Interviewer: The binder covers a largely helical, arginine-rich surface of a DinB-like domain-containing protein from unclassified Chloroflexota.

The target is: MSERAARLGAEIDERVTKLRQRLGAIAEEDLGRARGVEGWTAGLILLHIALGLRRQAGWIDRARQGRTPTYFHWDLTHRLNARMARDHARPSRRQVEECIALGHDRMRRALARMSEDDLSREALVVGERRVSVAVVLSRIVLRHIDDHLVSLDGP

The starting design, an 88-residue minibinder, is: MSDEDDFEEIDSLFSLPSEESQKKYGAGGYSEEENEKIVESLFEELKELNDGKSSPFANEVMFNAAEELLKKLGNPELMERFEEIRSQ

Structure prediction before any mutation:
């Protein structure tokens, strides 16, 4: 594992610890209460972060293996978010905990084999923009968690 | 141009959906070739749900979202491929 991948992994581990702490501070009945800008519940926000982490781990792991980068589509992402909001506005604590653990474990396994050269590989394509593994980790993964943790603080 | 302008679009990938973003990047905003690659990427993500440590709940969320998208596309061959992956 490259030293840079190890540092990014430690930053992700720190964020996952914060996710677990925030989940533990919210009573079960409060997971179903709105906190986010578009009326997302606290539980839904946490679930969204966790499932996003699992997807993002897949993008970088495919790139590490030298496979074709993931072609991203906004319509799929918007439909995933809309369907999740309809179906899972009130996730249980156990469902959120399970998804956090799955996403974190997948990300740690992907990073454990990440060389310095792998960090430069293309992981994601959005329109004409090609995004490296390093940029996915530093700008998408970390920022996705940080931005949604802000939403969890609510109004 | 600075890299910060490029990162603003990327940073919005997991933001809450906007009407303007949907208009710009909806199905009509990509070529036929790009749409094919996006569909193949989706199927690769779905196959990976079957190959690793998973949970029925975490997988159901992803399969349900993918089913909704594929139904909108209206291609029976893609739906058949989806059902094969889901049934594994």
């Amino acid at each position: 594992m490259s030293e840079r991948a190890a540092r990014l992994g430690a930053e992700i581990d720190e964020r996952v610890t914060k996710l677990r702490q925030r989940l533990g501070a919210i009573a079960e009945e409060d997971l179903g209460r709105a906190r986010g800008v578009e009326g997302w519940t606290a539980g839904l926000i946490l679930l969204h972060i966790a499932l996003g982490l699992r997807r993002q781990a897949g993008w970088i792991d495919r790139a590490r293996q030298g496979r074709t980068p993931t072609y991203f589509h906004w319509d799929l992402t918007h439909r995933l978010n809309a369907r999740m909001a309809r179906d899972h506005a009130r996730p249980s604590r156990r469902q959120v905990e399970e998804c956090i653990a799955l996403g974190h474990d997948r990300m740690r396994r992907a990073l454990a084999r990440m060389s310095e050269d792998d960090l430069s590989r293309e992981a994601l394509v959005v329109g004409e923009r090609r995004v490296s593994v390093a940029v996915v980790l530093s700008r998408i993964v970390l920022r996705h968690i940080d931005d949604h943790l802000v939403s969890l603080d609510g109004p | 141009m600075s890299d910060e302008d490029d990162f603003e679009e990327i940073d919005s990938l997991f933001s809450l959906p906007s009407e303007e973003s949907q208009k710009k990047y909806g199905a009509g905003g990509y070529s036929e070739e790009e749409n094919e690659k996006i569909v193949e990427s989706l199927f690769e993500e779905l196959k990976e749900l079957n190959d690793g440590k998973s949970s029925p709940f975490a997988n159901e969320v992803m399969f349900n979202a993918a089913e909704e998208l594929l139904k909108k596309l209206g291609n029976p061959e893609l739906m058949e491929r989806f059902e094969e992956i889901r049934s594994q």

What is the evidence?

Designer: All structures and binding effects here are predictions, not measurements.

Interviewer: Take E48D/S55N. Binder Glu48 forms salt bridges with target Arg62, Arg67 and Arg106, and binder Ser55 hydrogen-bonds to target Glu98. How do you rate the pair?

Designer: Neutral, by prediction. The shorter Asp48 only grazes Arg67 and Arg106, while Asn55 rests on target Leu102. New contacts from the binder's Leu16 and Pro17 may compensate. The starting sequence remains the working design.

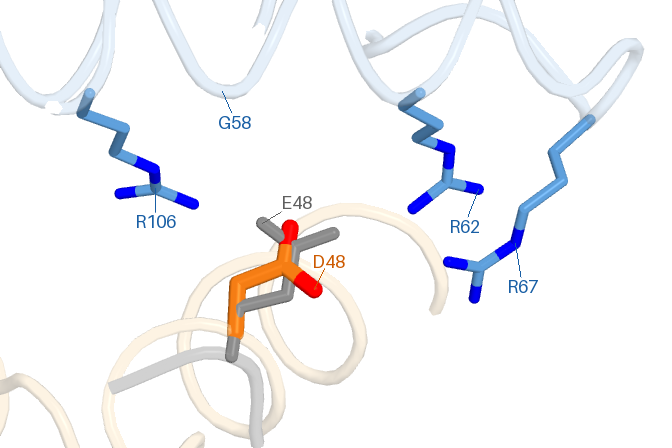
E48D near target Arg62, Arg67 and Arg106, with the old side chain gray, the new one orange and target residues blue. Here and below, any dashes link polar atoms that lie close in one sampled model; the text follows the consensus of the predictions, so the two can differ.

Interviewer: In A58Y/M62L, the binder's Ala58 backbone hydrogen-bonds to target Arg54, and its Met62 lies against target Arg55 and Leu80. How does the variant stack up?

Designer: Behind the working design, as modelled. Tyr58 meets target Leu51 and Arg54, but Leu62 keeps only Leu80, and binder Ser55 and Asn59 lose hydrogen bonds. The bulky ring may displace its neighbours, or branched leucine may lack methionine's reach.

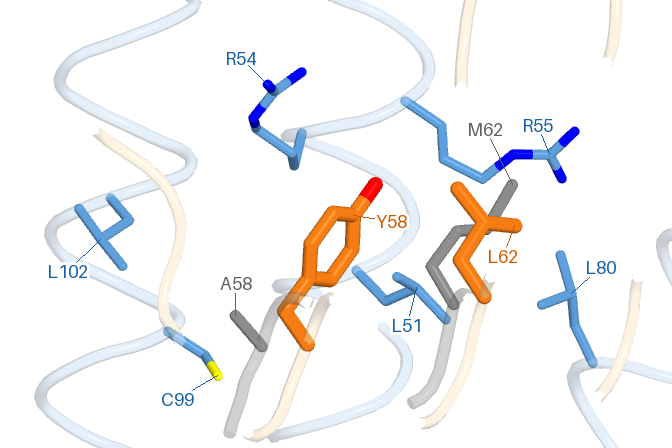
A58Y/M62L with target Leu51, Arg54, Arg55 and Leu80.

Interviewer: What is expected of F7E/S12L/F57I? In the binder, Phe7 touches target Val135 and Arg139, Ser12 has no steady partner, and Phe57 nestles among target Leu47, His88, Gln95 and Cys99.

Designer: Probably unchanged binding. Glu7 trades the Val135 contact for a salt bridge to Arg139, Leu12 brushes target Trp74, and Ile57 keeps every partner but Cys99. That pocket apparently doesn't require an aromatic ring.

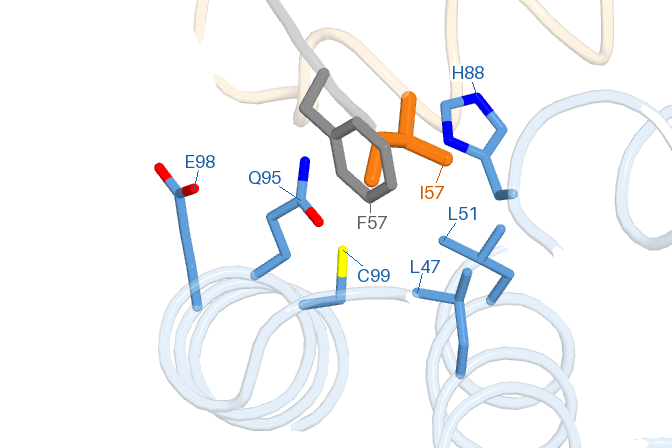
F57I with target Leu47, His88, Gln95 and Cys99.

Interviewer: F57R/A58K replaces that same phenylalanine and the alanine beside target Arg54. Is it tolerated?

Designer: No, predicted affinity drops sharply. The model cannot place the binder reliably, so there are no new contacts to describe. Plausibly, a partly hydrophobic pocket and a nearby arginine make poor surroundings for two positive charges.

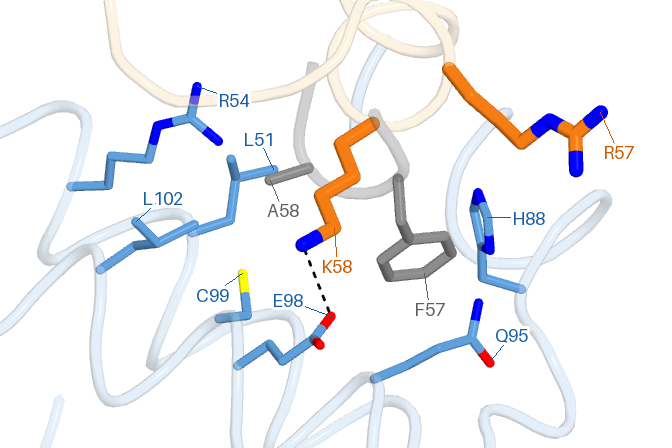
F57R/A58K with target Leu51, Arg54, His88 and Cys99.

Interviewer: For N64Q/E68D, binder Asn64 touches target Arg83, and binder Glu68 pairs with target Arg83 and Arg86. Which way does affinity move?

Designer: The computed affinity stays put. Gln64 and Asp68 preserve those contacts, suggesting some freedom in length when the chemistry is conserved.

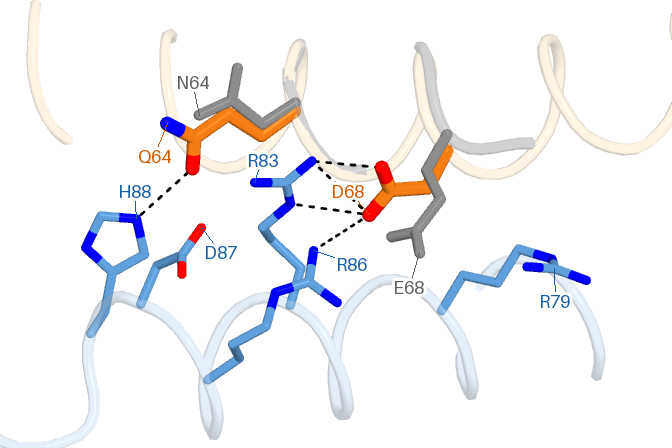
N64Q/E68D with target Arg79, Arg83 and Arg86.

Interviewer: E48D/F57I combines substitutions at the glutamate among three target arginines and the phenylalanine by target Leu47. Does it weaken binding?

Designer: No, it is predicted to strengthen it, and this becomes the working design. Ile57 keeps all four pocket partners. Asp48 forms salt bridges with target Arg54 and Arg106, plus a backbone hydrogen bond to Arg54, while binder Glu45 gains a hydrogen bond to target Trp59. The smaller side chains may let the helices settle differently. Both substitutions appear earlier in neutral variants, so neither earns the credit alone.

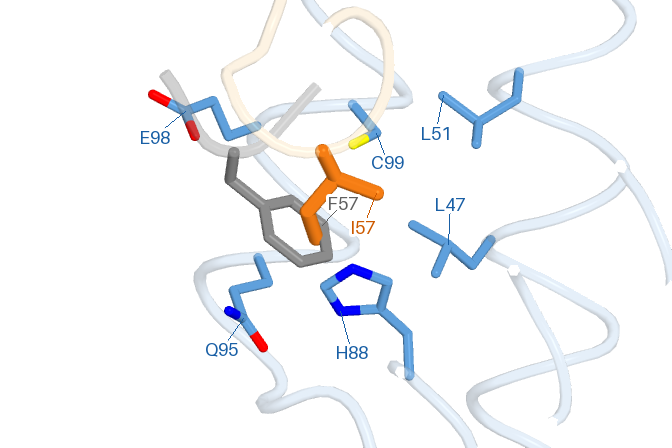
F57I with target Leu47, His88, Gln95 and Cys99.

Interviewer: Rate S18P/A58E/N64S. The binder's Ser18 has no steady contact, its Ala58 now skims target Leu51, and its Asn64 touches target Arg83.

Designer: Most likely neutral. Pro18 stays unengaged and Ser64 keeps Arg83. Glu58 pairs with target Arg54, but binder Asp48 loses that arginine, so one salt bridge seems merely to replace another.

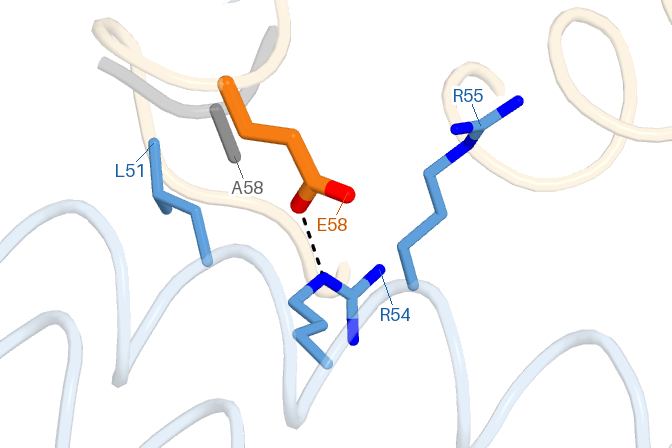
A58E with target Leu51, Arg54 and Arg55.

Interviewer: How does F7D/D51E compare? Binder Phe7 lies on target Val135 and Arg139, and binder Asp51 pairs with target Arg54 and Arg109.

Designer: Roughly level in the predictions. Asp7 forms a salt bridge with Arg139, while Glu51 holds no steady contact. The gain and loss may cancel.

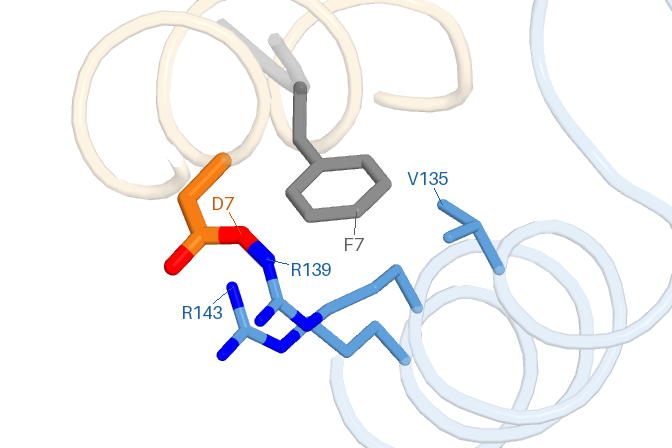
F7D with target Val135, Arg139 and Arg143.

Interviewer: F7E/Q22K changes that phenylalanine again, along with binder Gln22, which currently has no lasting partner. What do you expect?

Designer: Probably no change in binding. Glu7 pairs with target Arg139 and Lys22 stays free. An acid and an aromatic ring seem to serve about equally beside this arginine.

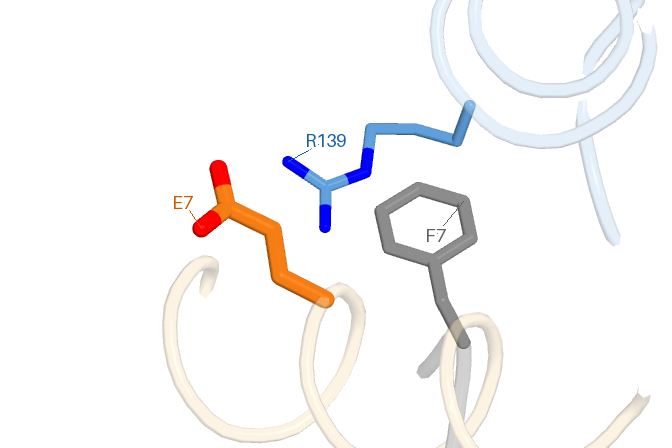
F7E beside target Arg139, with the old binder laid onto the new pose.

Interviewer: Consider E44R/D48E/E68L. The binder's Glu44 touches target Arg62 and pairs with Arg67. Its Asp48 pairs with target Arg54 and Arg106, and its Glu68 with target Arg79, Arg83 and Arg86. Is affinity preserved?

Designer: No, the predicted loss is large. Arg44 only grazes target Thr68 and Pro69, and Leu68 touches Arg79 without any salt bridge. Glu48 pairs with Arg62 and Arg106 but loses Arg54. Removing two acids and adding a positive charge against so many arginines is the likely cause, though the individual costs can't be separated.

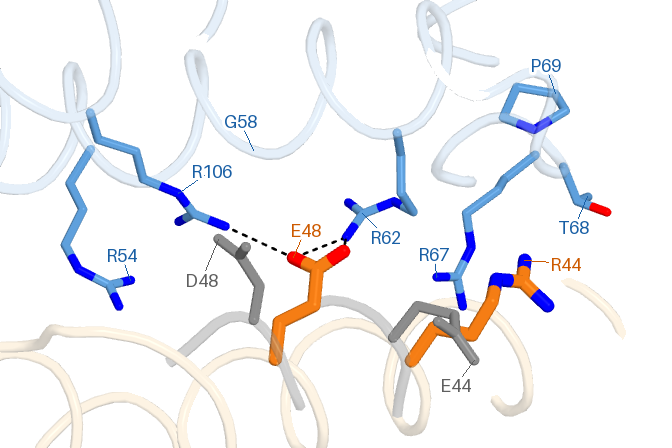
E44R/D48E with target Arg54, Arg62, Arg67 and Arg106.

Interviewer: In I10L/L16P, binder Ile10 sits against target Val126 and Ile140, while binder Leu16 now lacks a steady partner. Where does affinity go?

Designer: Nowhere, according to the model. Leu10 only skims target Arg129, Val131 and Val135, and Pro16 brushes target Trp74. Binder Pro17 gains contact with that tryptophan, perhaps offsetting the looser fit.

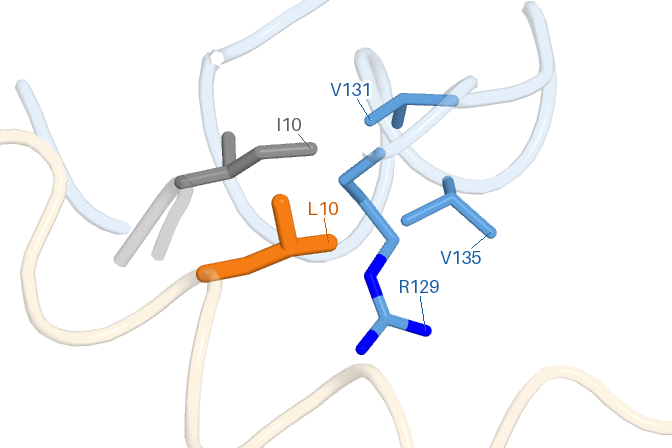
I10L with target Arg129, Val131 and Val135, the old binder laid onto the new pose.

Interviewer: L16I/G52Y/A66G changes two unengaged binder loop residues, Leu16 and Gly52, and an alanine that just reaches target Leu76. Does binding weaken?

Designer: No, it is predicted to strengthen, making this the working design. Ile16 settles against target Glu38, Trp40 and His148, Tyr52 lies on target Arg106, and Gly66 still just reaches Leu76. Binder Asp48 also gains a salt bridge to target Arg62. The loops probably bury more surface, but no substitution is isolated.

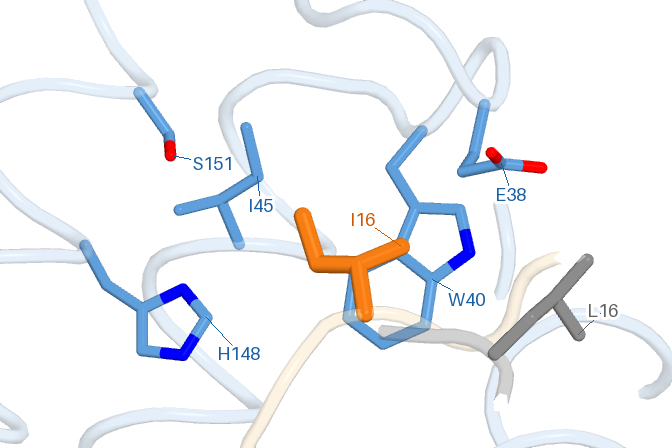
L16I with target Glu38, Trp40 and His148, the old binder laid onto the new pose.

Interviewer: Rate D48E/Y52G/M62F. The binder's Asp48 pairs with target Arg54, Arg62 and Arg106, its Tyr52 covers Arg106, and its Met62 touches target Arg55 and Leu80.

Designer: Harmful, most likely. Glu48 keeps a salt bridge only to Arg106, Gly52 holds nothing, and binder Lys53 and Ser55 lose their packing. Phe62 retains both partners, so I suspect the changes in and near the loop, without clearing the phenylalanine.

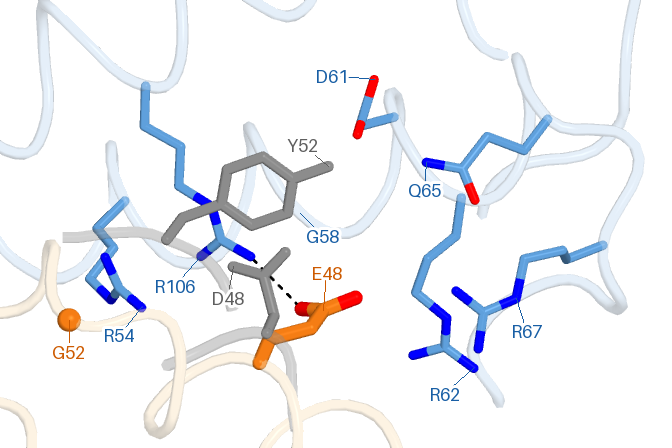
D48E/Y52G with target Arg54, Arg62 and Arg106.

Interviewer: With Q22K/G28Q, neither original binder residue has a steady target contact. How does the variant stack up?

Designer: About level, as computed. Lys22 reaches target His78 and Gln28 stays free. Both positions appear peripheral.

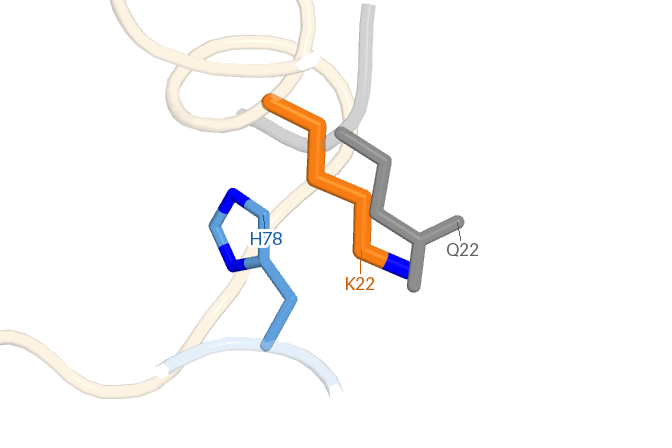
Q22K beside target His78.

Interviewer: What is expected of F14W/I38G/S55M? Binder Phe14 sits among target Trp59, Phe72, Ile140 and His144, its backbone hydrogen-bonded to His148. Binder Ile38 touches target His73, and binder Ser55 touches target Glu98 and Cys99.

Designer: Binding is probably unchanged. Trp14 only grazes target His48, His144 and His148, and Gly38 makes little contact. Met55, however, spreads across target Ala50, Leu51, Arg54, Cys99 and Leu102, which may balance those losses.

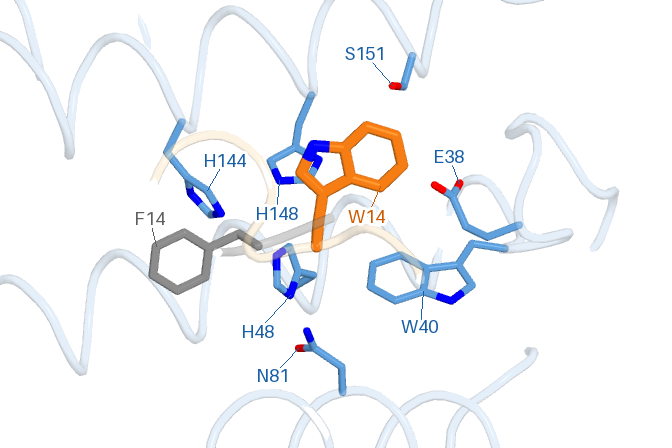
F14W with target His48, His144 and His148, the old binder laid onto the new pose.

Interviewer: F14W/I16V/E44N revisits that phenylalanine. It also replaces binder Ile16, against target Glu38, Trp40 and His148, and binder Glu44, against target Arg62 and Arg67. Is it tolerated?

Designer: Yes, with predicted affinity unchanged. This time Trp14 keeps all the phenylalanine's contacts, so the site can evidently hold a larger ring. Val16 retains only Glu38, and Asn44 touches Arg62 but loses the Arg67 salt bridge. The contacts don't explain why those losses cost so little.

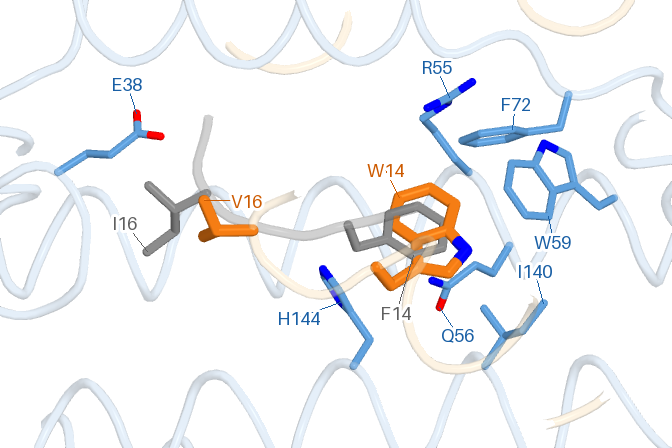
F14W/I16V with target Glu38, Trp59, Phe72, Ile140 and His144.

Interviewer: In S12L/E44D, binder Ser12 brushes target Trp74, and binder Glu44 touches target Arg62 and pairs with Arg67. Which way does affinity move?

Designer: It holds steady in the model. Leu12 still only brushes the tryptophan, and Asp44 preserves both interactions, so the shorter acid seems sufficient.

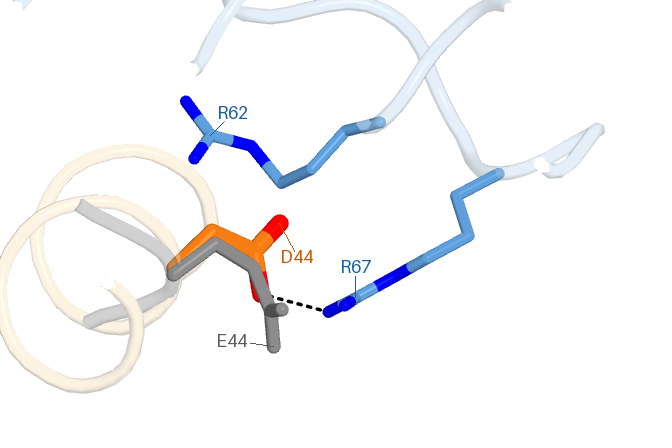
E44D with target Arg62 and Arg67.

Interviewer: Which design comes out best overall?

Designer: The one carrying E48D/F57I and L16I/G52Y/A66G. It is predicted to bind better than the start, with a confidently modelled interface.

Its sequence is: MSDEDDFEEIDSLFSIPSEESQKKYGAGGYSEEENEKIVESLFEELKDLNDYKSSPIANEVMFNAGEELLKKLGNPELMERFEEIRSQ

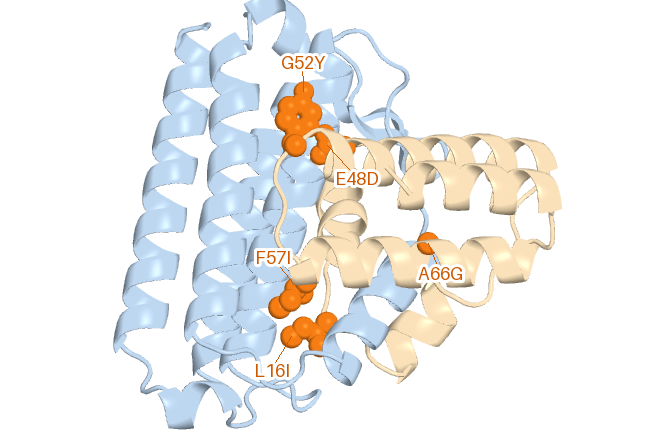
The final complex, with the target pale blue, the binder pale orange and side chains that differ from the start as orange spheres.

Interviewer: What does this target want from a binder?

Designer: The predictions favor acids facing its arginines. That means aspartate at binder position 48 for target Arg54, Arg62 and Arg106, and either acid at 68 for target Arg83 and Arg86. Binder Asp11 and Glu45 add salt bridges, though neither is varied here. Position 44 accepts either acid or asparagine.

Between the charges, they favor hydrophobic packing: an aromatic ring at binder position 14, isoleucine at 57 by target Leu47, and methionine at 62 against target Leu80. In the binder's loops, the best design has Ile16 by target Trp40 and Tyr52 on target Arg106. Binder positions 7, 12, 22 and 64 look permissive.

The predictions argue against positive charges at binder positions 57 and 58, stripping acids from 44 and 68 together, and tyrosine at 58 combined with leucine at 62. They also disfavor undoing Asp48 and Tyr52 while placing phenylalanine at 62. Every variant combines substitutions, so these preferences are firmer for combinations than for single residues.